# Swapping residues in a nanobody aimed at a ketosteroid isomerase-like protein

The starting design was a 121-residue nanobody set against a ketosteroid isomerase-like protein from Pseudomonadota. All structures and binding effects here were computed with a model rather than measured.

Target sequence: MTTLTMDVLNKIIDAFNAHDVDTLVDSFAEDGEFLLAAGPDIWGTRLKGKAAIREALTKRFATTPDIQWTEGKNWIIGDKALSEWRVTATQPNGDKLDLRGCDLWEFRGDKIVKKDTYYKQIVK

Starting nanobody: QVQLQESGGGLVQPGGSLRLSCAASGFTVGDDNMSWVRQAPGEGREWVSTIMAKGGTAYYADSVEGRFTIARDNVKNTLYLLMDSLKSDDTAVYYCARPAATRSGRYQMYWGQGTQVTVSS

In silico complex, binder last:
Amino acid sequence: MTTLTMDVLNKIIDAFNAHDVDTLVDSFAEDGEFLLAAGPDIWGTRLKGKAAIREALTKRFATTPDIQWTEGKNWIIGDKALSEWRVTATQPNGDKLDLRGCDLWEFRGDKIVKKDTYYKQIVK
Amino acid sequence: QVQLQESGGGLVQPGGSLRLSCAASGFTVGDDNMSWVRQAPGEGREWVSTIMAKGGTAYYADSVEGRFTIARDNVKNTLYLLMDSLKSDDTAVYYCARPAATRSGRYQMYWGQGTQVTVSS
Repeated sequence: MTTLTMDVLNKIIDAFNAHDVDTLVDSFAEDGEFLLAAGPDIWGTRLKGKAAIREALTKRFATTPDIQWTEGKNWIIGDKALSEWRVTATQPNGDKLDLRGCDLWEFRGDKIVKKDTYYKQIVK
Repeated sequence: QVQLQESGGGLVQPGGSLRLSCAASGFTVGDDNMSWVRQAPGEGREWVSTIMAKGGTAYYADSVEGRFTIARDNVKNTLYLLMDSLKSDDTAVYYCARPAATRSGRYQMYWGQGTQVTVSS
């Protein structure tokens, strides 16, 4: 019935920029996964299911209250999507985050099954 | 127009206590996540605490957890930071912050002018 559209994806991205945890969690499938850009494994940190995702998003927005994703460009191919963006934030320790990254998305209908996040690595 | 006015800062000895207030206008303080951030001389801003709009769950930086309490009074439209067991490292200008989405979904940061807290022997 409902399929992945640019309106669906844009609503999710707007919810990220609004720090709207309820809308974001509701946008995931019950078995959805969010793979964070950082973590101990080759895929970063894997958050499985709505409860883990809610806890992580709530903490992220609480600790980085100015985090924003701008300069976005999105593509949809069937039930998959790609987003590229610039992320900016002031980290809890005062360090500035400012880099380009992307998400690889997999959907089931209009619900996120997988959100796989990648950051450019800044090497000094 | 959104305005935030911090007050309650001052000079206090180590181990002392202060209560900071942030009077808000142009929005309802309970409708948005509200934060305190601080800035010590020569440093960037450091996040201190956030109280979430939904449910009122509070989060704290490790450096202040157990000593500081964030609270809000929706009737007076005021955010508070109750600071106990103050240390010299807590010396900073404290800012009240409202990280909220606009109607268009864009994020906008609203700040007060700050209030100075000095912890000195």

Numbering runs sequentially along each chain, not by an antibody scheme. The nanobody sat on two neighbouring patches. At the first, framework Trp47 and CDR2 residues Thr50, Met52 and Tyr59 surrounded the target's helical Ala62, with Trp47 and Thr50 hydrogen bonding to its backbone. Nearby, the binder's Lys54 formed a salt bridge with target Asp22. At the second, CDR3 residues Pro99, Tyr107 and Met109 covered the target's loop residues His19, Pro65 and Asp66, along with Gln68 on a strand.

Each round was compared with the best design so far, called the reference.

## Round 1: Ser104Arg and Tyr107Gly

Both swaps were in CDR3. Ser104 had no stable contact, while Tyr107 lay against target His19, Asp66 and Gln68 and hydrogen bonded to the backbone of Pro65. The pair came out ahead in the prediction and became the reference.

Neither new residue held a steady contact, but the nanobody shifted and its Ala100 gained a backbone-to-backbone hydrogen bond with target Pro65. Removing the ring may have let the loop settle differently, though neither swap can be credited alone.

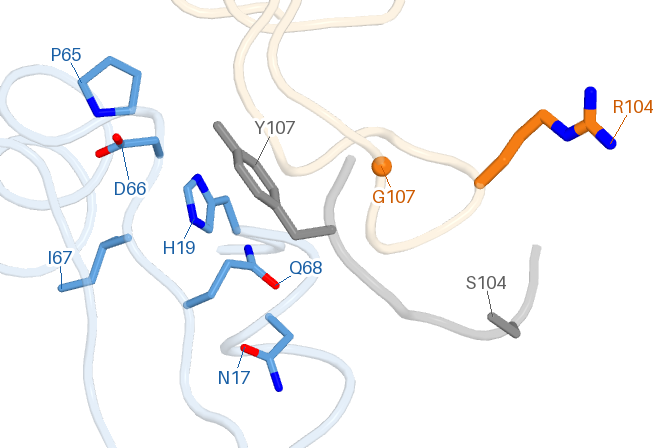
Tyr107Gly and Ser104Arg with target His19, Pro65, Asp66 and Gln68; old side chains are gray, new ones orange and target residues blue. Here and below, any dashes link polar atoms that lie close in one sampled model; the description keeps to bonds found in a majority of the models.

## Round 2: Thr50Tyr and Thr102Trp

Thr50 in CDR2 touched target Ala62 and bonded to its backbone, while Thr102 in CDR3 only grazed target Ala18. Predicted affinity fell sharply, and the reference stood.

No reliable pose emerged, so there were no new contacts to read. A tyrosine may not fit where threonine sat so close to the helix, but the tryptophan could also be responsible.

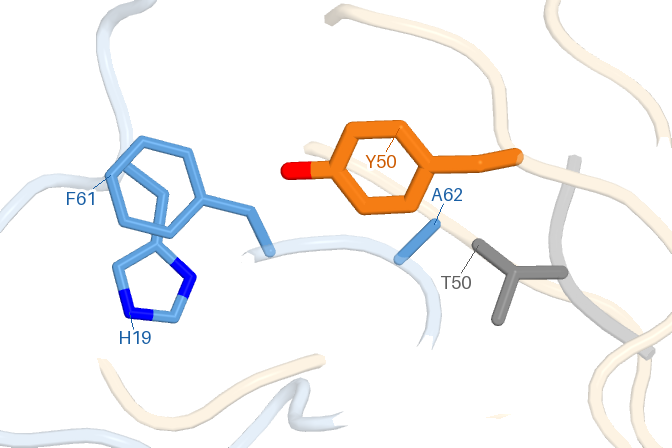
Thr50Tyr with target His19, Phe61 and Ala62.

## Round 3: Pro99Leu

Pro99, near the start of CDR3, rested on target Pro65. The leucine variant was predicted to bind more tightly and was carried forward.

Leu99 packed against target His19 instead, and the bond from binder Ala100 to Pro65 disappeared. The longer nonpolar side chain probably covered the histidine ring well enough to outweigh that loss.

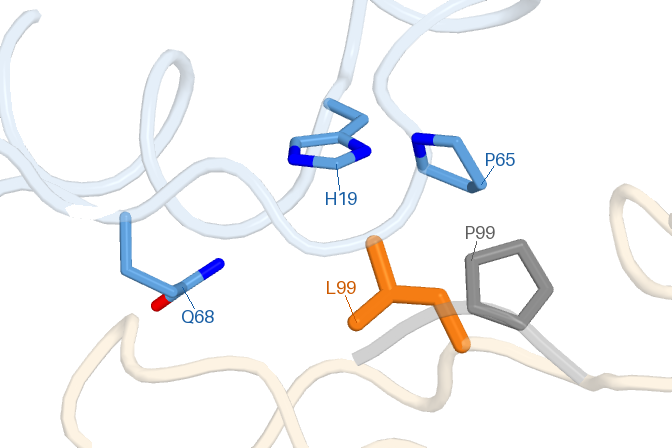
Pro99Leu with target His19, Pro65 and Gln68.

## Round 4: Asp32Pro

Asp32 in CDR1 made no lasting contact with the target. Proline there was predicted to boost binding greatly, and it joined the reference.

Pro32 had no steady contact either. Elsewhere, binder Ser35 gained contact with target Pro65, while binder Ala101 left target Ala18. These small changes do not explain so large a gain. Proline restricts the backbone and may have held CDR1 in a useful shape, or losing the charge may have helped.

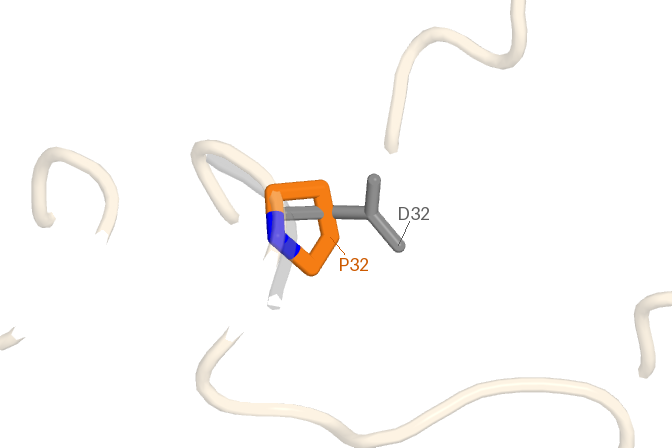
Asp32Pro, with no target residue close enough to be drawn.

## Round 5: Asn33Tyr

The next CDR1 residue, Asn33, only brushed target His19. With tyrosine the design ranked far worse, and the swap was dropped.

Yet Tyr33 packed against target His19 and Pro65 and hydrogen bonded to both, reaching Pro65 at its backbone. Meanwhile, binder Met52 lost target Ala62. The ring may have made its contacts at the expense of the neighbouring CDR2 fit.

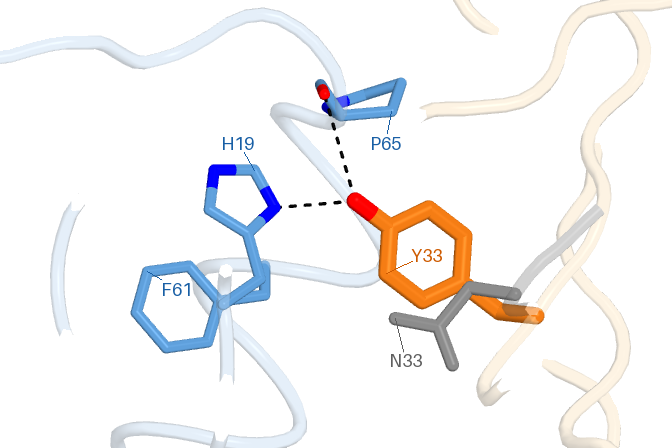
Asn33Tyr with target His19, Phe61 and Pro65.

## Round 6: Gly105Tyr and Met109Phe

In CDR3, Gly105 skimmed target Asp14 and Asn17, and Met109 lay across target Pro65 and Asp66. The prediction was essentially unchanged, so the reference stayed.

Tyr105 found no stable partner, while Phe109 kept both of methionine's contacts. Another large hydrophobic residue seemed acceptable at 109, although the two swaps could have offset each other.

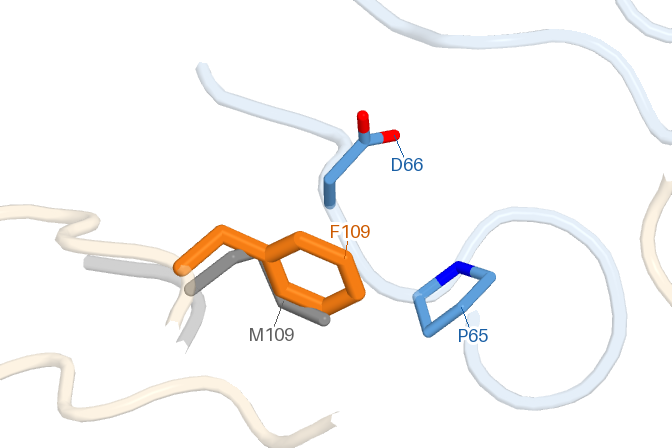
Met109Phe with target Pro65 and Asp66.

## Round 7: Leu99Thr

Leu99 in the reference leaned on target His19. Threonine came out far behind in the prediction, and leucine was retained.

Thr99 touched target Pro65 and hydrogen bonded to its backbone, but the His19 contact was gone, as was a backbone hydrogen bond that binder Gly107 had by then formed with target Gln68. The new polar contact was apparently a poor trade for these.

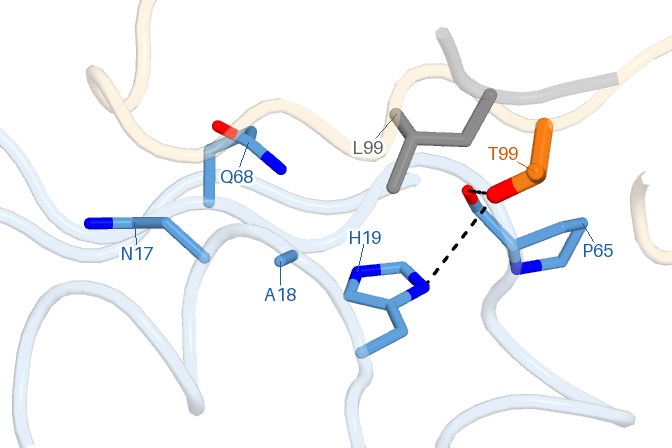
Leu99Thr with target His19, Pro65 and Gln68.

## Round 8: Tyr59His

Tyr59 in CDR2 spanned Thr58, Lys59 and Ala62 on the target helix. The histidine variant ranked about level with the reference and was not adopted.

His59 touched only Ala62, which suggests that the tyrosine's reach to the other two residues added little.

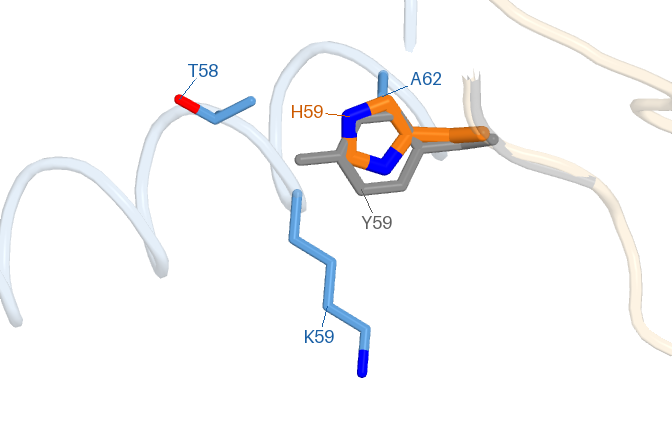
Tyr59His with target Thr58, Lys59 and Ala62.

## Round 9: Met109Ala

This swap trimmed the CDR3 side chain covering target Pro65 and Asp66 to a methyl group. The design was predicted to bind more weakly and was set aside.

Ala109 made no steady contact, and the pose moved. Binder Leu99 left target His19 for Pro65 and Asp66, Ala100 took over at His19, and Gly107 lost its bond to Gln68. The loop seems to have rearranged to fill the gap, with only partial success.

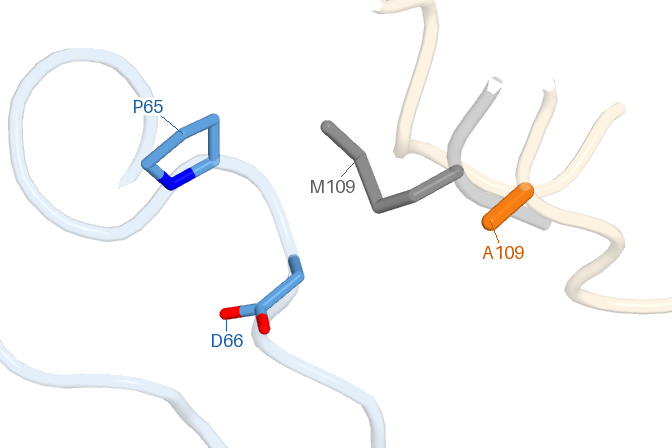
Met109Ala with target Pro65 and Asp66.

## Round 10: Met109Val

The same methionine, lying over target Pro65 and Asp66, was replaced with a short branched residue. Predicted affinity fell steeply, so Met109 stayed.

Val109 reached Asp66 but not Pro65. Together with alanine and phenylalanine, this suggests that the position needed length as well as hydrophobicity. The contacts do not settle why valine cost more than alanine.

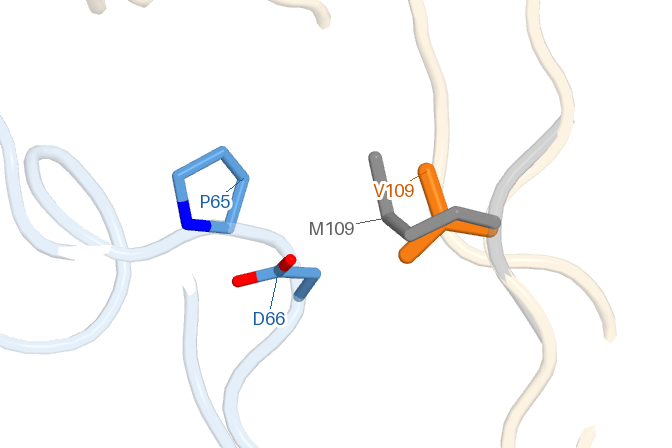
Met109Val with target Pro65 and Asp66.

## Round 11: Asn33Pro and Leu99Ser

Both binder residues bordered target His19, Asn33 lightly and Leu99 packed against it. The double swap ranked far worse and was discarded.

Pro33 had no stable contact, and Ser99 hydrogen bonded to the backbone of target Pro65. Binder Ser35 lost its packing against Pro65, as did Trp47 against both Ala62 and Pro65. Serine echoed threonine in trading His19 for a polar bond, but the proline may share the blame.

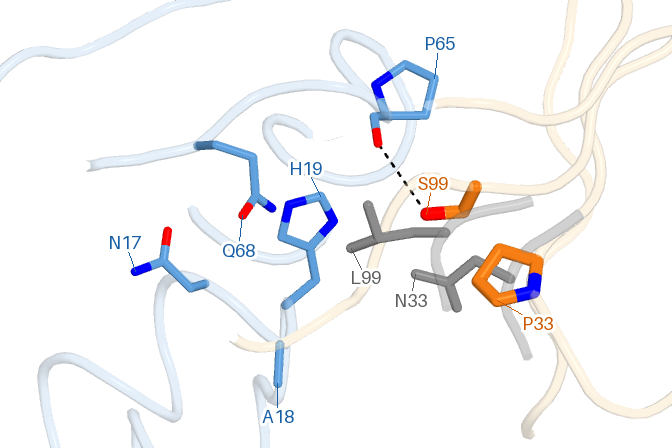
Leu99Ser and Asn33Pro with target Ala18, His19 and Pro65.

## Round 12: Met52Tyr

Met52 in CDR2 nestled against target Thr58 and Ala62. Tyrosine was predicted to diminish binding substantially and was not kept.

Tyr52 retained both contacts and added hydrogen bonds to both backbones, while binder Tyr59 lost target Lys59. The contacts alone do not account for the drop. Perhaps flexible methionine followed the helix surface better than a rigid ring with a hydroxyl to bury.

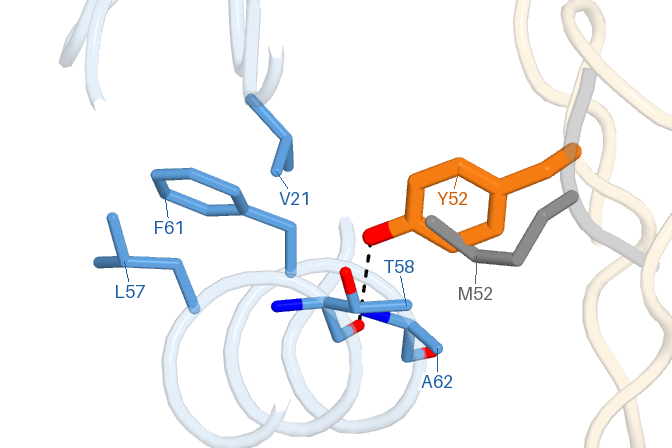
Met52Tyr with target Thr58, Phe61 and Ala62.

## Round 13: Gly107Asn

Gly107 in CDR3 used its backbone to hydrogen bond with target Gln68. Asparagine left predicted affinity about where it was, and glycine remained.

Asn107 bonded to the backbone of target Asn17 instead, plausibly exchanging one polar contact for another of similar worth.

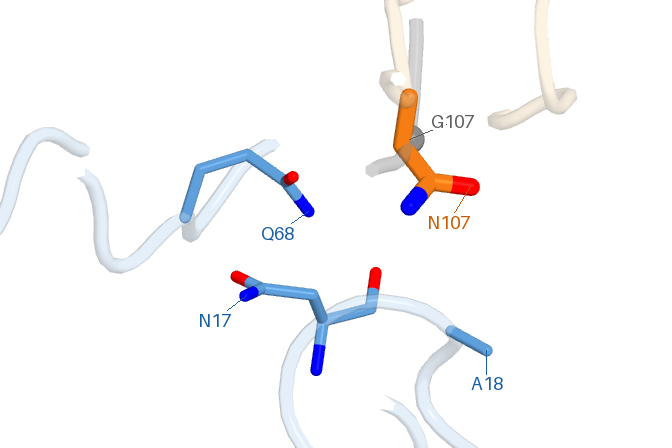
Gly107Asn with target Asn17, Ala18 and Gln68.

## Round 14: Leu99Val and Gly105Asn

Within CDR3, Leu99 covered target His19, and Gly105 lay just within reach of target Asp14 and Asn17. This pair came out far behind in the prediction, leaving the reference in place.

Val99 contacted target Ala18 and His19, while Asn105 made only glancing contacts. Binder Trp47 lost a backbone-to-backbone bond with target Pro92, and binder Tyr59 lost target Lys59. Touching His19 was evidently not sufficient. The shorter valine may have strained the wider fit, though its effect was not isolated.

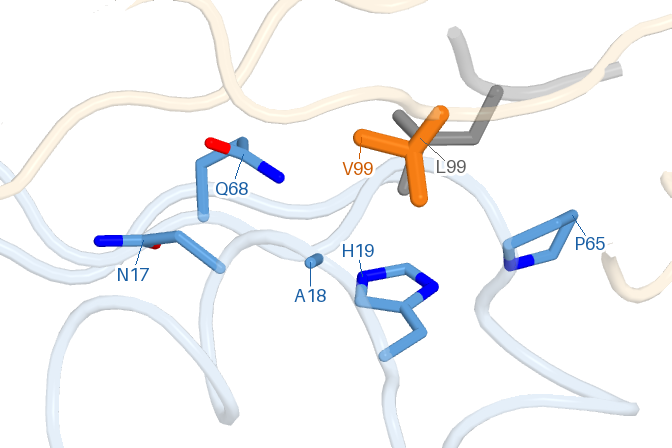
Leu99Val with target Ala18, His19 and Pro65.

## Round 15: Thr50Ser

Thr50 in CDR2 sat against target Ala62 and hydrogen bonded to its backbone. Serine ranked about the same, so threonine was kept.

Ser50 preserved both interactions, and binder Met52 picked up target Phe61. The hydroxyl on a small side chain probably mattered more than threonine's extra methyl.

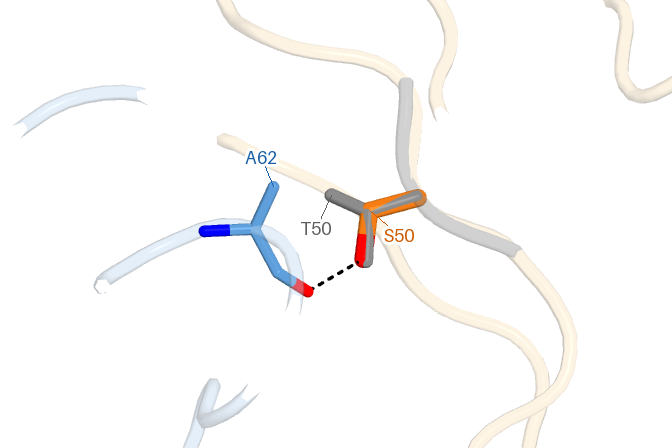
Thr50Ser with target Ala62.

## The design with Asp32Pro, Pro99Leu, Ser104Arg and Tyr107Gly

The best design overall was the reference from round 4, which ranked far better than the start and had a confidently predicted interface.

Final nanobody: QVQLQESGGGLVQPGGSLRLSCAASGFTVGDPNMSWVRQAPGEGREWVSTIMAKGGTAYYADSVEGRFTIARDNVKNTLYLLMDSLKSDDTAVYYCARLAATRRGRGQMYWGQGTQVTVSS

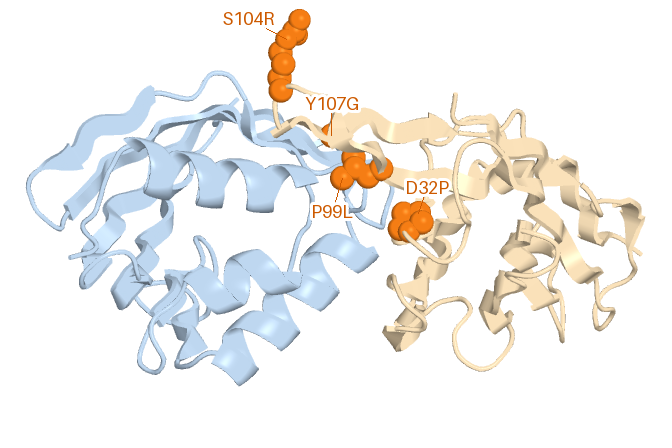
The final complex, with the target pale blue, the binder pale orange and side chains that differ from the start as orange spheres.

## What this target wants from a binder

The predictions favored a close fit around target Ala62, supplied by binder Trp47, Thr50, Met52 and Tyr59. Position 50 suited a small hydroxyl residue, 52 preferred methionine to tyrosine, and 59 accepted either tyrosine or histidine. Trp47 also reached target Thr63, Pro65 and Pro92, but was never varied.

On the target's loops, the predictions favored hydrophobic side chains with reach: leucine at binder position 99 against His19, and methionine or possibly phenylalanine at 109 over Pro65 and Asp66. At the edge, binder Arg106 lay against target Thr70, and position 107 accepted glycine or asparagine. Proline at 32 was strongly favored despite having no steady target contact.

The swaps to avoid, by these predictions, were short or polar residues at 99, short ones at 109, and tyrosine at 33, 52 and perhaps 50. Extra hydrogen bonds were a poor guide, since several variants gained them and still ranked far worse.